# Two Helices Against a HEAT Repeat: Learning an Interface One Side Chain at a Time

The target is a HEAT repeat domain-containing protein from Methanogenium, possibly a single domain of it. HEAT repeats are pairs of helices that stack side by side into a larger surface.

Target sequence: MHTTDGKKEEMFAYFIRNLTSDNPSLRWGAAHSLGRMNDSRAIVPLIVLLKDPDWRVRFKAVWALGQLGDASVLPFLLRLSNDESDTVRDSVIEAKNDILRRSSLKKR

The binder is a small protein of 69 residues.

Starting binder sequence: SLEKELKKLEKEEKKVLKGWEKAVEKLAEKGGPTEEDYEKLGNKIAEFAEILMEVIPKAMKYRRLLRAQ

Computed backbone of the complex, before any changes:
């Protein structure tokens, strides 16, 4: 009945649902887990998470997009360059560099 | 010292992340996980995330301060 892909799909769906939890620790944890799962379907939900009211969650969304995203997410990340949190602002720089580095390696 | 404090934070981060990974793996290996199993995972994730939400930004701040020296 369930395959290995089925279990991954179930875990992915679980974390996607947690991105809208009332608990910021669960939203943070979902962003972290999705960033490690290397599934690009998380990119759009994580872009939405960039507007989270908790700066620690916004930081983690930026980190996760730095892991998963391509150049198309850069405009969304760069909108956070003036975020109230210096940690978020620093993470935007790191995520941008990670994305650009990966884009450069793919061209070779 | 700032270096000593950073090393302490990095050790704690690694430990908590290891526990996180084990909790996720344990559920992923279970045949036919129930709704209760996911609830228990969520409680562990919330507990671990609460710790990391304080530890990781502080470690980043200390690394930044040390680089500025």
């Amino acid at each position: 009945m369930h395959t290995t892909d089925g279990k991954k799909e179930e875990m992915f769906a679980y974390f996607i649902r947690n991105l809208t939890s009332d608990n910021p620790s669960l939203r943070w944890g979902a962003a972290h887990s999705l960033g490690r799962m290397n599934d690009s379907r998380a990119i759009v939900p994580l872009i939405v998470l960039l507007k989270d009211p908790d700066w620690r969650v916004r930081f983690k969304a930026v980190w996760a997009l730095g892991q998963l995203g391509d150049a198309s997410v850069l405009p969304f990340l760069l909108r956070l360059s003036n975020d109230e949190s210096d940690t978020v602002r620093d993470s935007v720089i790191e995520a941008k560099n990670d994305i650009l580095r990966r884009s450069s390696l793919k061209k070779r | 010292s700032l270096e000593k404090e950073l090393k302490k934070l990095e050790k704690e981060e690694k430990k908590v992340l290891k526990g996180w990974e084990k909790a996720v793996e344990k559920l992923a290996e279970k045949g036919g996980p129930t709704e209760e199993d996911y609830e228990k995972l969520g409680n562990k994730i919330a507990e671990f995330a609460e710790i990391l939400m304080e530890v990781i930004p502080k470690a980043m701040k200390y690394r930044r301060l040390l680089r500025a020296q």

Two binder helices do most of the work. In the starting model, helix 1 sets Leu17 and Trp20 against target His32, pairs Glu21 with target Arg36, and rests Leu27 on target Met11. Helix 2 runs across a greasier stretch: Tyr38 and Leu41 meet target Tyr14, Ile45 reaches target Phe15 and Leu26, and Ala49, Leu52, Met53 and Ile56 gather around target Trp28. Near its end, Met60 touches target Phe59 and Thr87, and Arg64 pairs with target Asp86 and Asp90.

Each round makes one substitution in the parent sequence, the best design so far. Both the structures and the outcomes are computed by a prediction model, not measured, and real binding may differ.

## The greasy middle of helix 2

Begin with I45S. Binder Ile45 sits in the middle of helix 2, with its branched side chain against target Phe15 and Leu26. Serine is smaller and polar. Would you sort this variant as a stronger binder, a weaker binder, or no change?

Weaker binder, by a wide margin, is the prediction. The model no longer settles on a clear placement for the binder, so there are no new contacts to read. A likely reason is that serine gives too little greasy surface to sit beside phenylalanine and leucine. The parent sequence stays as it was.

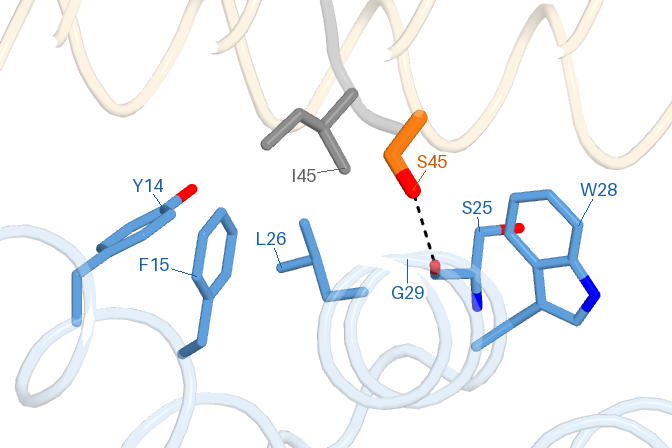
I45S in close-up, with target residues Tyr14, Phe15, Ser25, Leu26, Trp28 and Gly29 in blue, the old side chain in gray and the new one in orange. Each close-up shows one of several predicted models, with close polar atoms joined by dashes; a bond that most other predictions lack is treated as absent in the text.

Further along the same helix, binder Ile56 lies against target Trp28 and Phe59. The substitution is I56W, which puts a large aromatic ring there. Could it weaken the interaction with the target?

Yes, it is predicted to weaken it greatly. Again the model finds no dependable placement, so the contacts cannot be compared. Perhaps the tryptophan is simply too bulky for the space. Isoleucine remains.

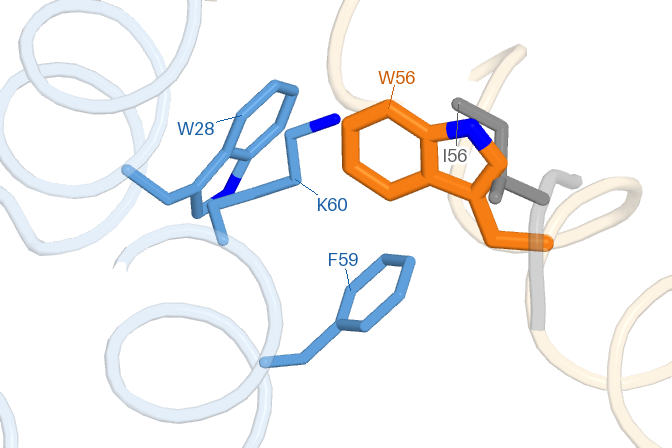
I56W in close-up, with target residues Trp28, Phe59 and Lys60.

## Helix 1 beside target His32

Binder Trp20 lies against target Trp28, Gly29 and His32, and hydrogen-bonds to target Ser33. The next substitution, W20E, trades the big ring for a shorter, negatively charged chain. If we are deciding which designs to keep, should this one bind worse than the parent sequence?

No, it is expected to bind about as well. Glu20 makes only slight contact with the four target residues that Trp20 engaged, while neighboring Glu21 now also lies against target Arg36. That new contact may make up for part of the loss, though the contacts alone don't fully explain so even a result. With no gain predicted, Trp20 stays in the parent sequence.

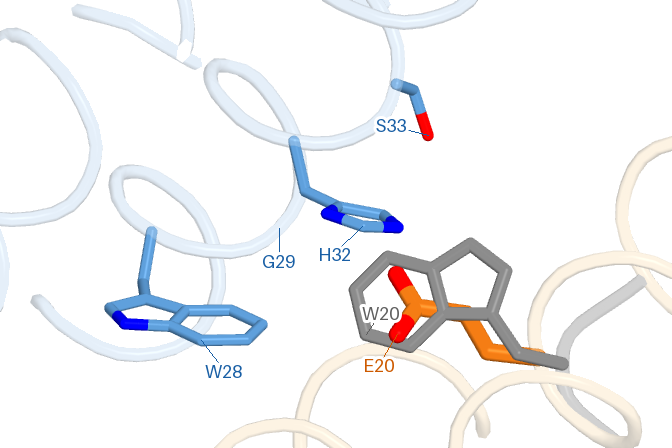
W20E in close-up, with target residues Trp28, Gly29, His32 and Ser33.

## Along helix 2, from Gly42 to position 56

Binder Gly42 has no side chain, and its backbone hydrogen-bonds to target Tyr14. G42Y adds a large aromatic side chain at that point. What does this do to the strength of the complex?

It is predicted to weaken it severely. No reliable placement emerges, so the fate of the hydrogen bond can't be read. The probable cause is bulk, since a tyrosine needs room where the binder's backbone had come close to the target. Glycine is kept.

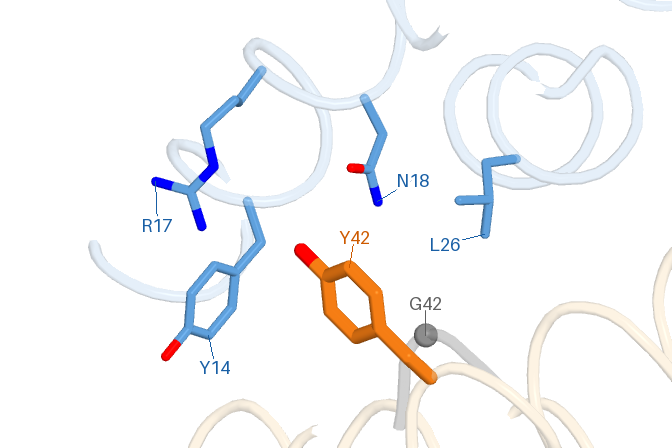
G42Y in close-up, with target residues Tyr14, Arg17, Asn18 and Leu26.

Now M53Q. Binder Met53 rests against target Ser25, Trp28 and Arg56. Glutamine is similar in length but polar. Stronger, weaker, or no change?

Weaker, the model predicts, though not as drastically as in the round before. Gln53 still touches target Trp28 and Arg56 but loses Ser25. Elsewhere, the backbone of binder Glu29 gains a hydrogen bond to target Lys7, which evidently doesn't rescue the design. A polar chain is probably a poorer partner for the tryptophan than methionine. Met53 stays.

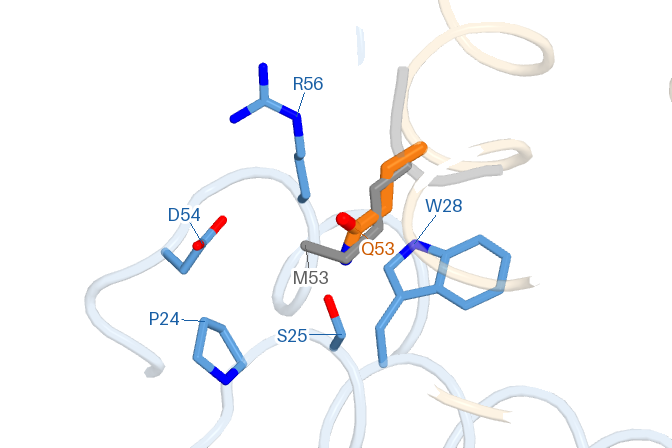
M53Q in close-up, with target residues Pro24, Ser25, Trp28, Asp54 and Arg56.

One residue back, binder Leu52 also lies against target Trp28. L52M swaps one greasy side chain for another that is longer and more flexible. Could that weaken the interaction?

Yes, it likely does, by the model's reckoning. Yet Met52 still rests on target Trp28, and no other contact is seen to change, so the contacts don't explain the drop. The parent sequence keeps Leu52.

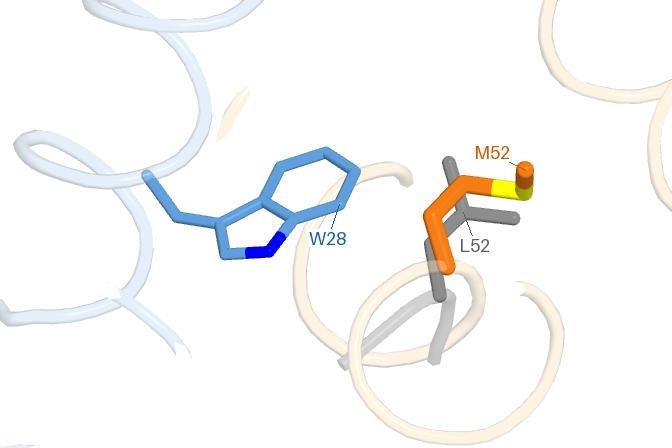
L52M in close-up, with target residue Trp28.

Position 56 comes up again, this time as I56E. Recall that binder Ile56 touches target Trp28 and Phe59; target Lys60 is close by. Glutamate brings a negative charge in place of a greasy side chain. Should we expect this variant to bind worse than the parent sequence?

No, it is predicted to bind better. Glu56 gives up the contact with Phe59 but keeps Trp28 and forms a salt bridge with target Lys60. The attraction between opposite charges is the likely source of the gain. I56E is carried forward, so the parent sequence now has Glu56.

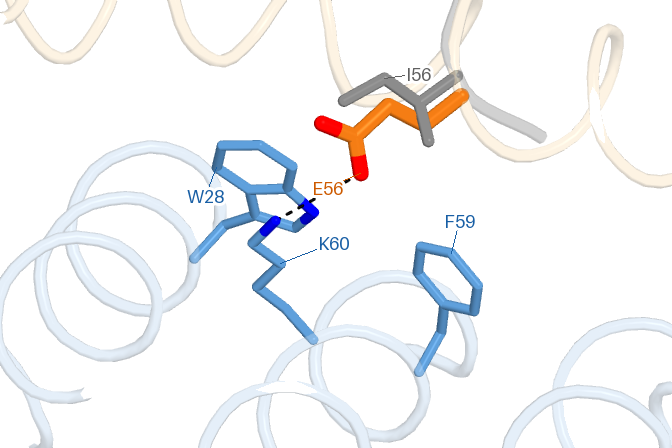
I56E in close-up, with target residues Trp28, Phe59 and Lys60.

Binder Ala46 comes only lightly into contact with target Asn23, Ser25 and Leu26. The substitution A46K replaces this small residue with a long, positively charged one. What happens to the strength of the complex?

It falls sharply, according to the prediction. Lys46 actually makes fuller contact with all three target residues, while binder Met60, further along, loses its contact with target Thr87. More contact is not better here, possibly because a long charged chain is hard to fit where alanine sat. Ala46 stays.

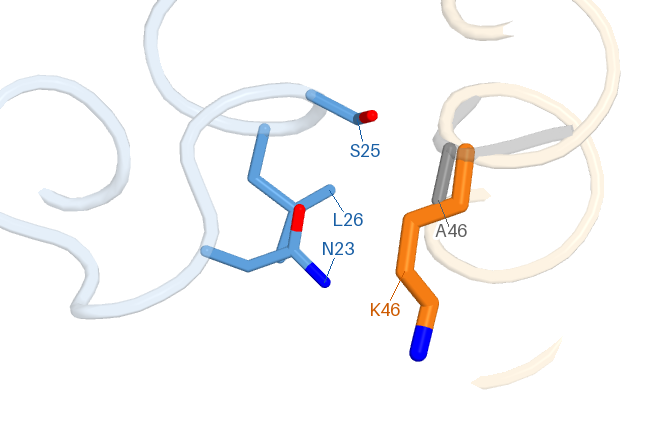
A46K in close-up, with target residues Asn23, Ser25 and Leu26.

Binder Leu41 lies against target Tyr14. L41M keeps the position greasy but changes the shape of the side chain. Which bin does it belong in: stronger, weaker, or no change?

Weaker, and predicted to be far so. Met41 hardly meets Tyr14, and binder Ile45 loses its contact with target Leu26. It seems that the shape of leucine suits this spot in a way that methionine's does not. The parent sequence is unchanged.

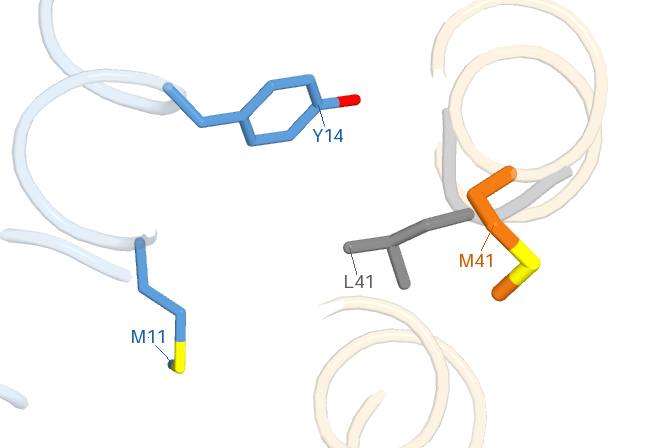
L41M in close-up, with target residues Met11 and Tyr14.

## Where the two helices approach target Tyr14

Late in helix 1, binder Ala28 is in slight contact with target Lys7 and Met11. A28F places a large aromatic ring there. Could it weaken the interaction?

Unlikely; binding is expected to stay similar. Phe28 does find partners, lying against target Glu10, Met11 and Tyr14. Why these added contacts bring no predicted gain is not clear from the contacts themselves. The parent sequence keeps Ala28.

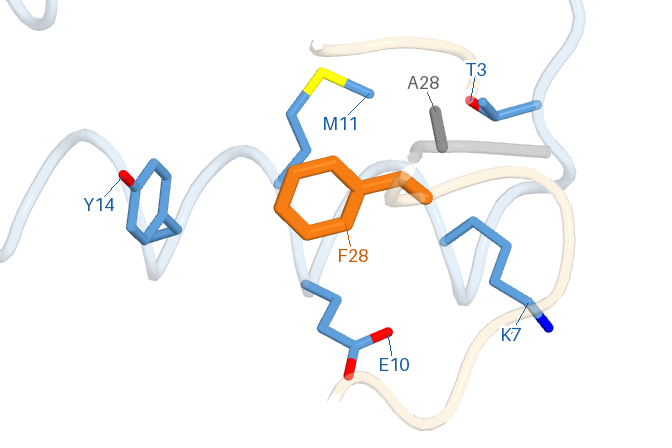
A28F in close-up, with target residues Thr3, Lys7, Glu10, Met11 and Tyr14.

Across the loop, near the start of helix 2, binder Tyr38 rests on target Tyr14. Y38I replaces its aromatic ring with a smaller, branched greasy side chain. If we must choose which designs to keep, should this one be worse than the parent sequence?

Yes, much worse, by prediction. Ile38 still touches target Tyr14, but binder Met60 loses target Thr87 at the other end of the helix. Losing the aromatic ring beside another aromatic residue is a plausible reason. Tyr38 is retained.

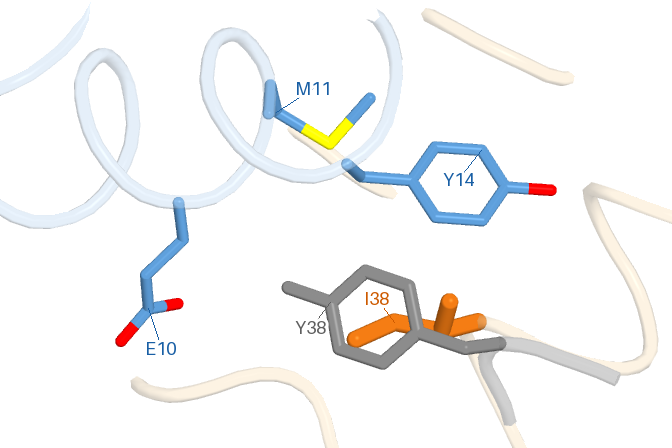
Y38I in close-up, with target residues Glu10, Met11 and Tyr14.

## The far end of helix 2

Binder Met60 touches target Phe59, Thr87 and Ser91. M60F exchanges its flexible chain for a flat aromatic ring. What does this do to the strength of the complex?

It strengthens it, the model predicts. Phe60 keeps all three contacts and adds target Asp90 and Glu94, while binder Arg64 gains a salt bridge with Glu94. The broader ring probably covers more of the target surface. M60F is carried forward, and the parent sequence now has both Glu56 and Phe60.

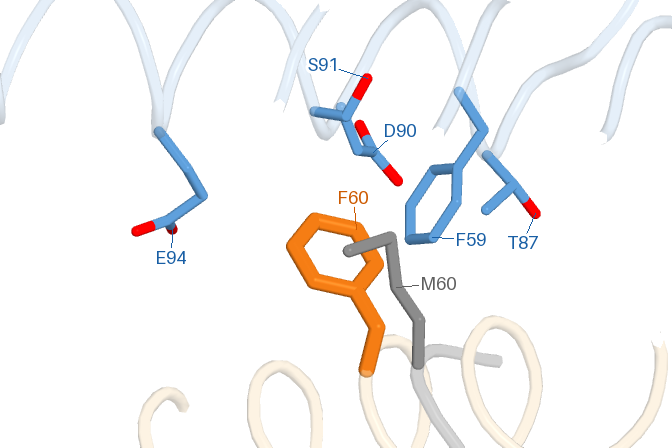
M60F in close-up, with target residues Phe59, Thr87, Asp90, Ser91 and Glu94.

In this parent, binder Glu56 lies against target Trp28 and forms a salt bridge with target Lys60. E56R reverses the charge at that position. Stronger, weaker, or no change?

Weaker, with a large predicted drop. Arg56 still touches Trp28 but now sits near Lys60 with the same positive charge, so repulsion is the likely reason. Other contacts shift too: binder Trp20 loses target Trp28 and Ser33, and binder Tyr38 loses a hydrogen bond to target Glu10. New contacts from binder Val24, Pro33 and Ile45 don't make up for this. Glu56 stays.

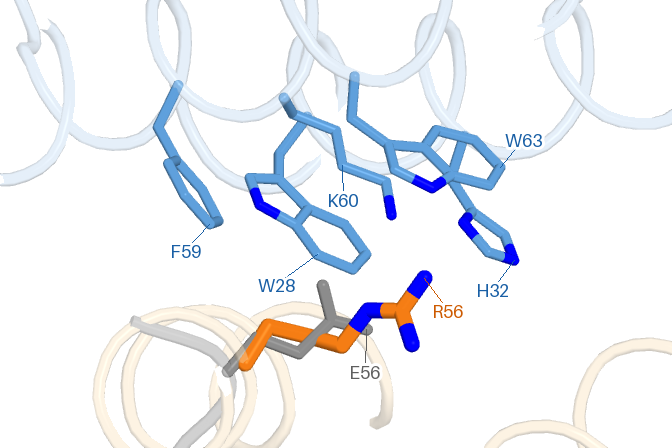
E56R in close-up, with target residues Trp28, His32, Phe59, Lys60 and Trp63.

## Small side chains and close fits in helix 2

Back at binder Ile45, which touches target Phe15 and Leu26, the substitution is I45V. Valine is also greasy and branched, but slightly smaller. Could it weaken the interaction?

Yes, and the predicted loss is large. Val45 still meets Leu26 but no longer Phe15. The missing bit of length is the likely reason. Ile45 remains in the parent sequence.

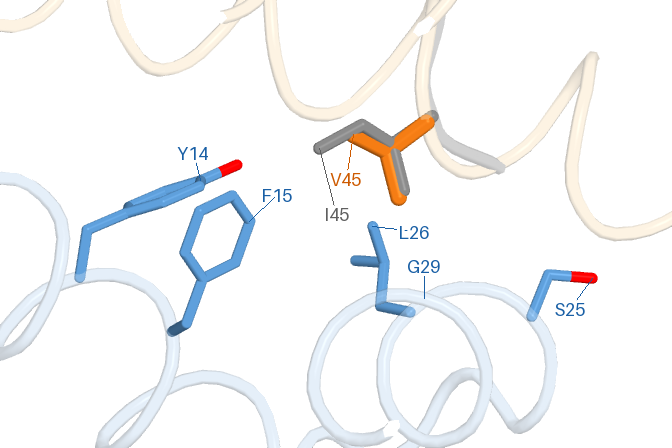
I45V in close-up, with target residues Tyr14, Phe15, Ser25, Leu26 and Gly29.

One turn on, binder Ala49 fits against target Ser25 and Trp28. A49V adds a little greasy bulk. Should this variant bind worse than the parent sequence?

Yes, far worse, if the prediction holds. Val49 touches the same two target residues, but the surroundings change. Binder Trp20 loses its hydrogen bond to target Ser33, Tyr38 loses the one to Glu10, and Ala46 loses Leu26. Ile45 gains target Tyr14 and Glu56 gains Phe59, without rescuing the design. The extra bulk may push the helix slightly out of place. Ala49 is kept.

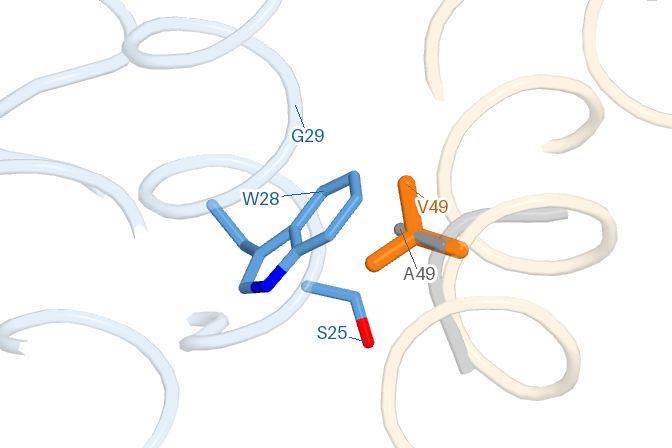
A49V in close-up, with target residues Ser25, Trp28 and Gly29.

Finally, consider binder Phe60, now against target Phe59, Thr87, Asp90, Ser91 and Glu94. F60Y keeps the ring and adds a hydroxyl group. What does that do to the strength of the complex?

It weakens it, by prediction. Tyr60 keeps every one of those contacts, and its side chain even gains hydrogen bonds to the backbone of target Asp90 and Ser91. The contacts therefore don't explain the loss; a cost of taking the hydroxyl out of water is one possibility. The parent sequence keeps Phe60.

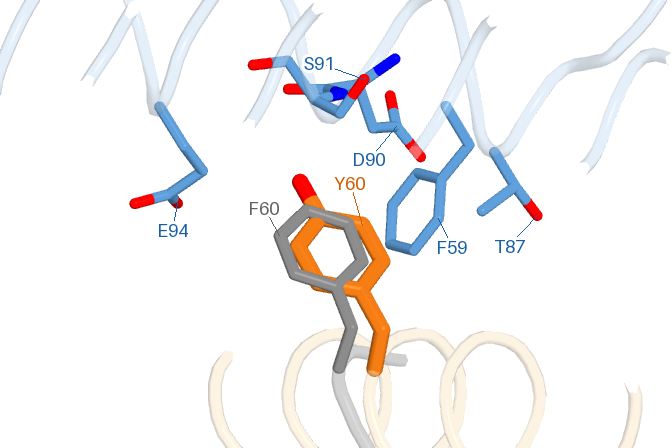
F60Y in close-up, with target residues Phe59, Thr87, Asp90, Ser91 and Glu94.

The best design overall is thus the starting binder with I56E/M60F, and it is predicted to bind far better than the start.

Final binder sequence: SLEKELKKLEKEEKKVLKGWEKAVEKLAEKGGPTEEDYEKLGNKIAEFAEILMEVEPKAFKYRRLLRAQ

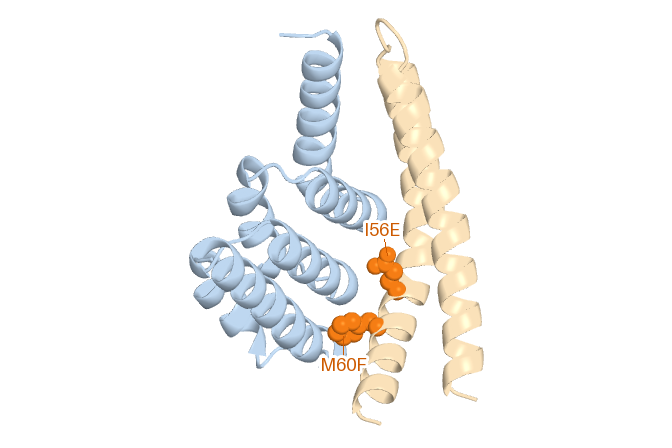
The whole final complex, with the target in pale blue, the binder in pale orange, and the side chains that differ from the start as orange spheres.

## What this target wants from a binder

The predictions favor a helix 2 that is greasy, closely fitted and charged only in the right place. Around target Tyr14, Phe15 and Leu26, they favor tyrosine at 38, leucine at 41 and isoleucine at 45, where even valine falls well short. Around target Trp28, they favor leucine at 52 and methionine at 53.

Small residues matter as much. Glycine at 42 and alanine at 46 and 49 are each favored over the one larger residue tried there, so bulk is best avoided at these points, even when it adds contacts.

At position 56 the predictions favor a negative charge facing target Lys60: glutamate improves on isoleucine, whereas tryptophan and arginine both fare badly. At position 60 they favor a purely greasy aromatic ring, with phenylalanine ahead of both methionine and tyrosine.

Helix 1 looks more forgiving where it was tested, since large changes at 20 and 28 leave predicted binding about the same. Its other contacts, like the salt bridges near the end of helix 2, are seen in the model but were never tested by substitution, so their importance remains open.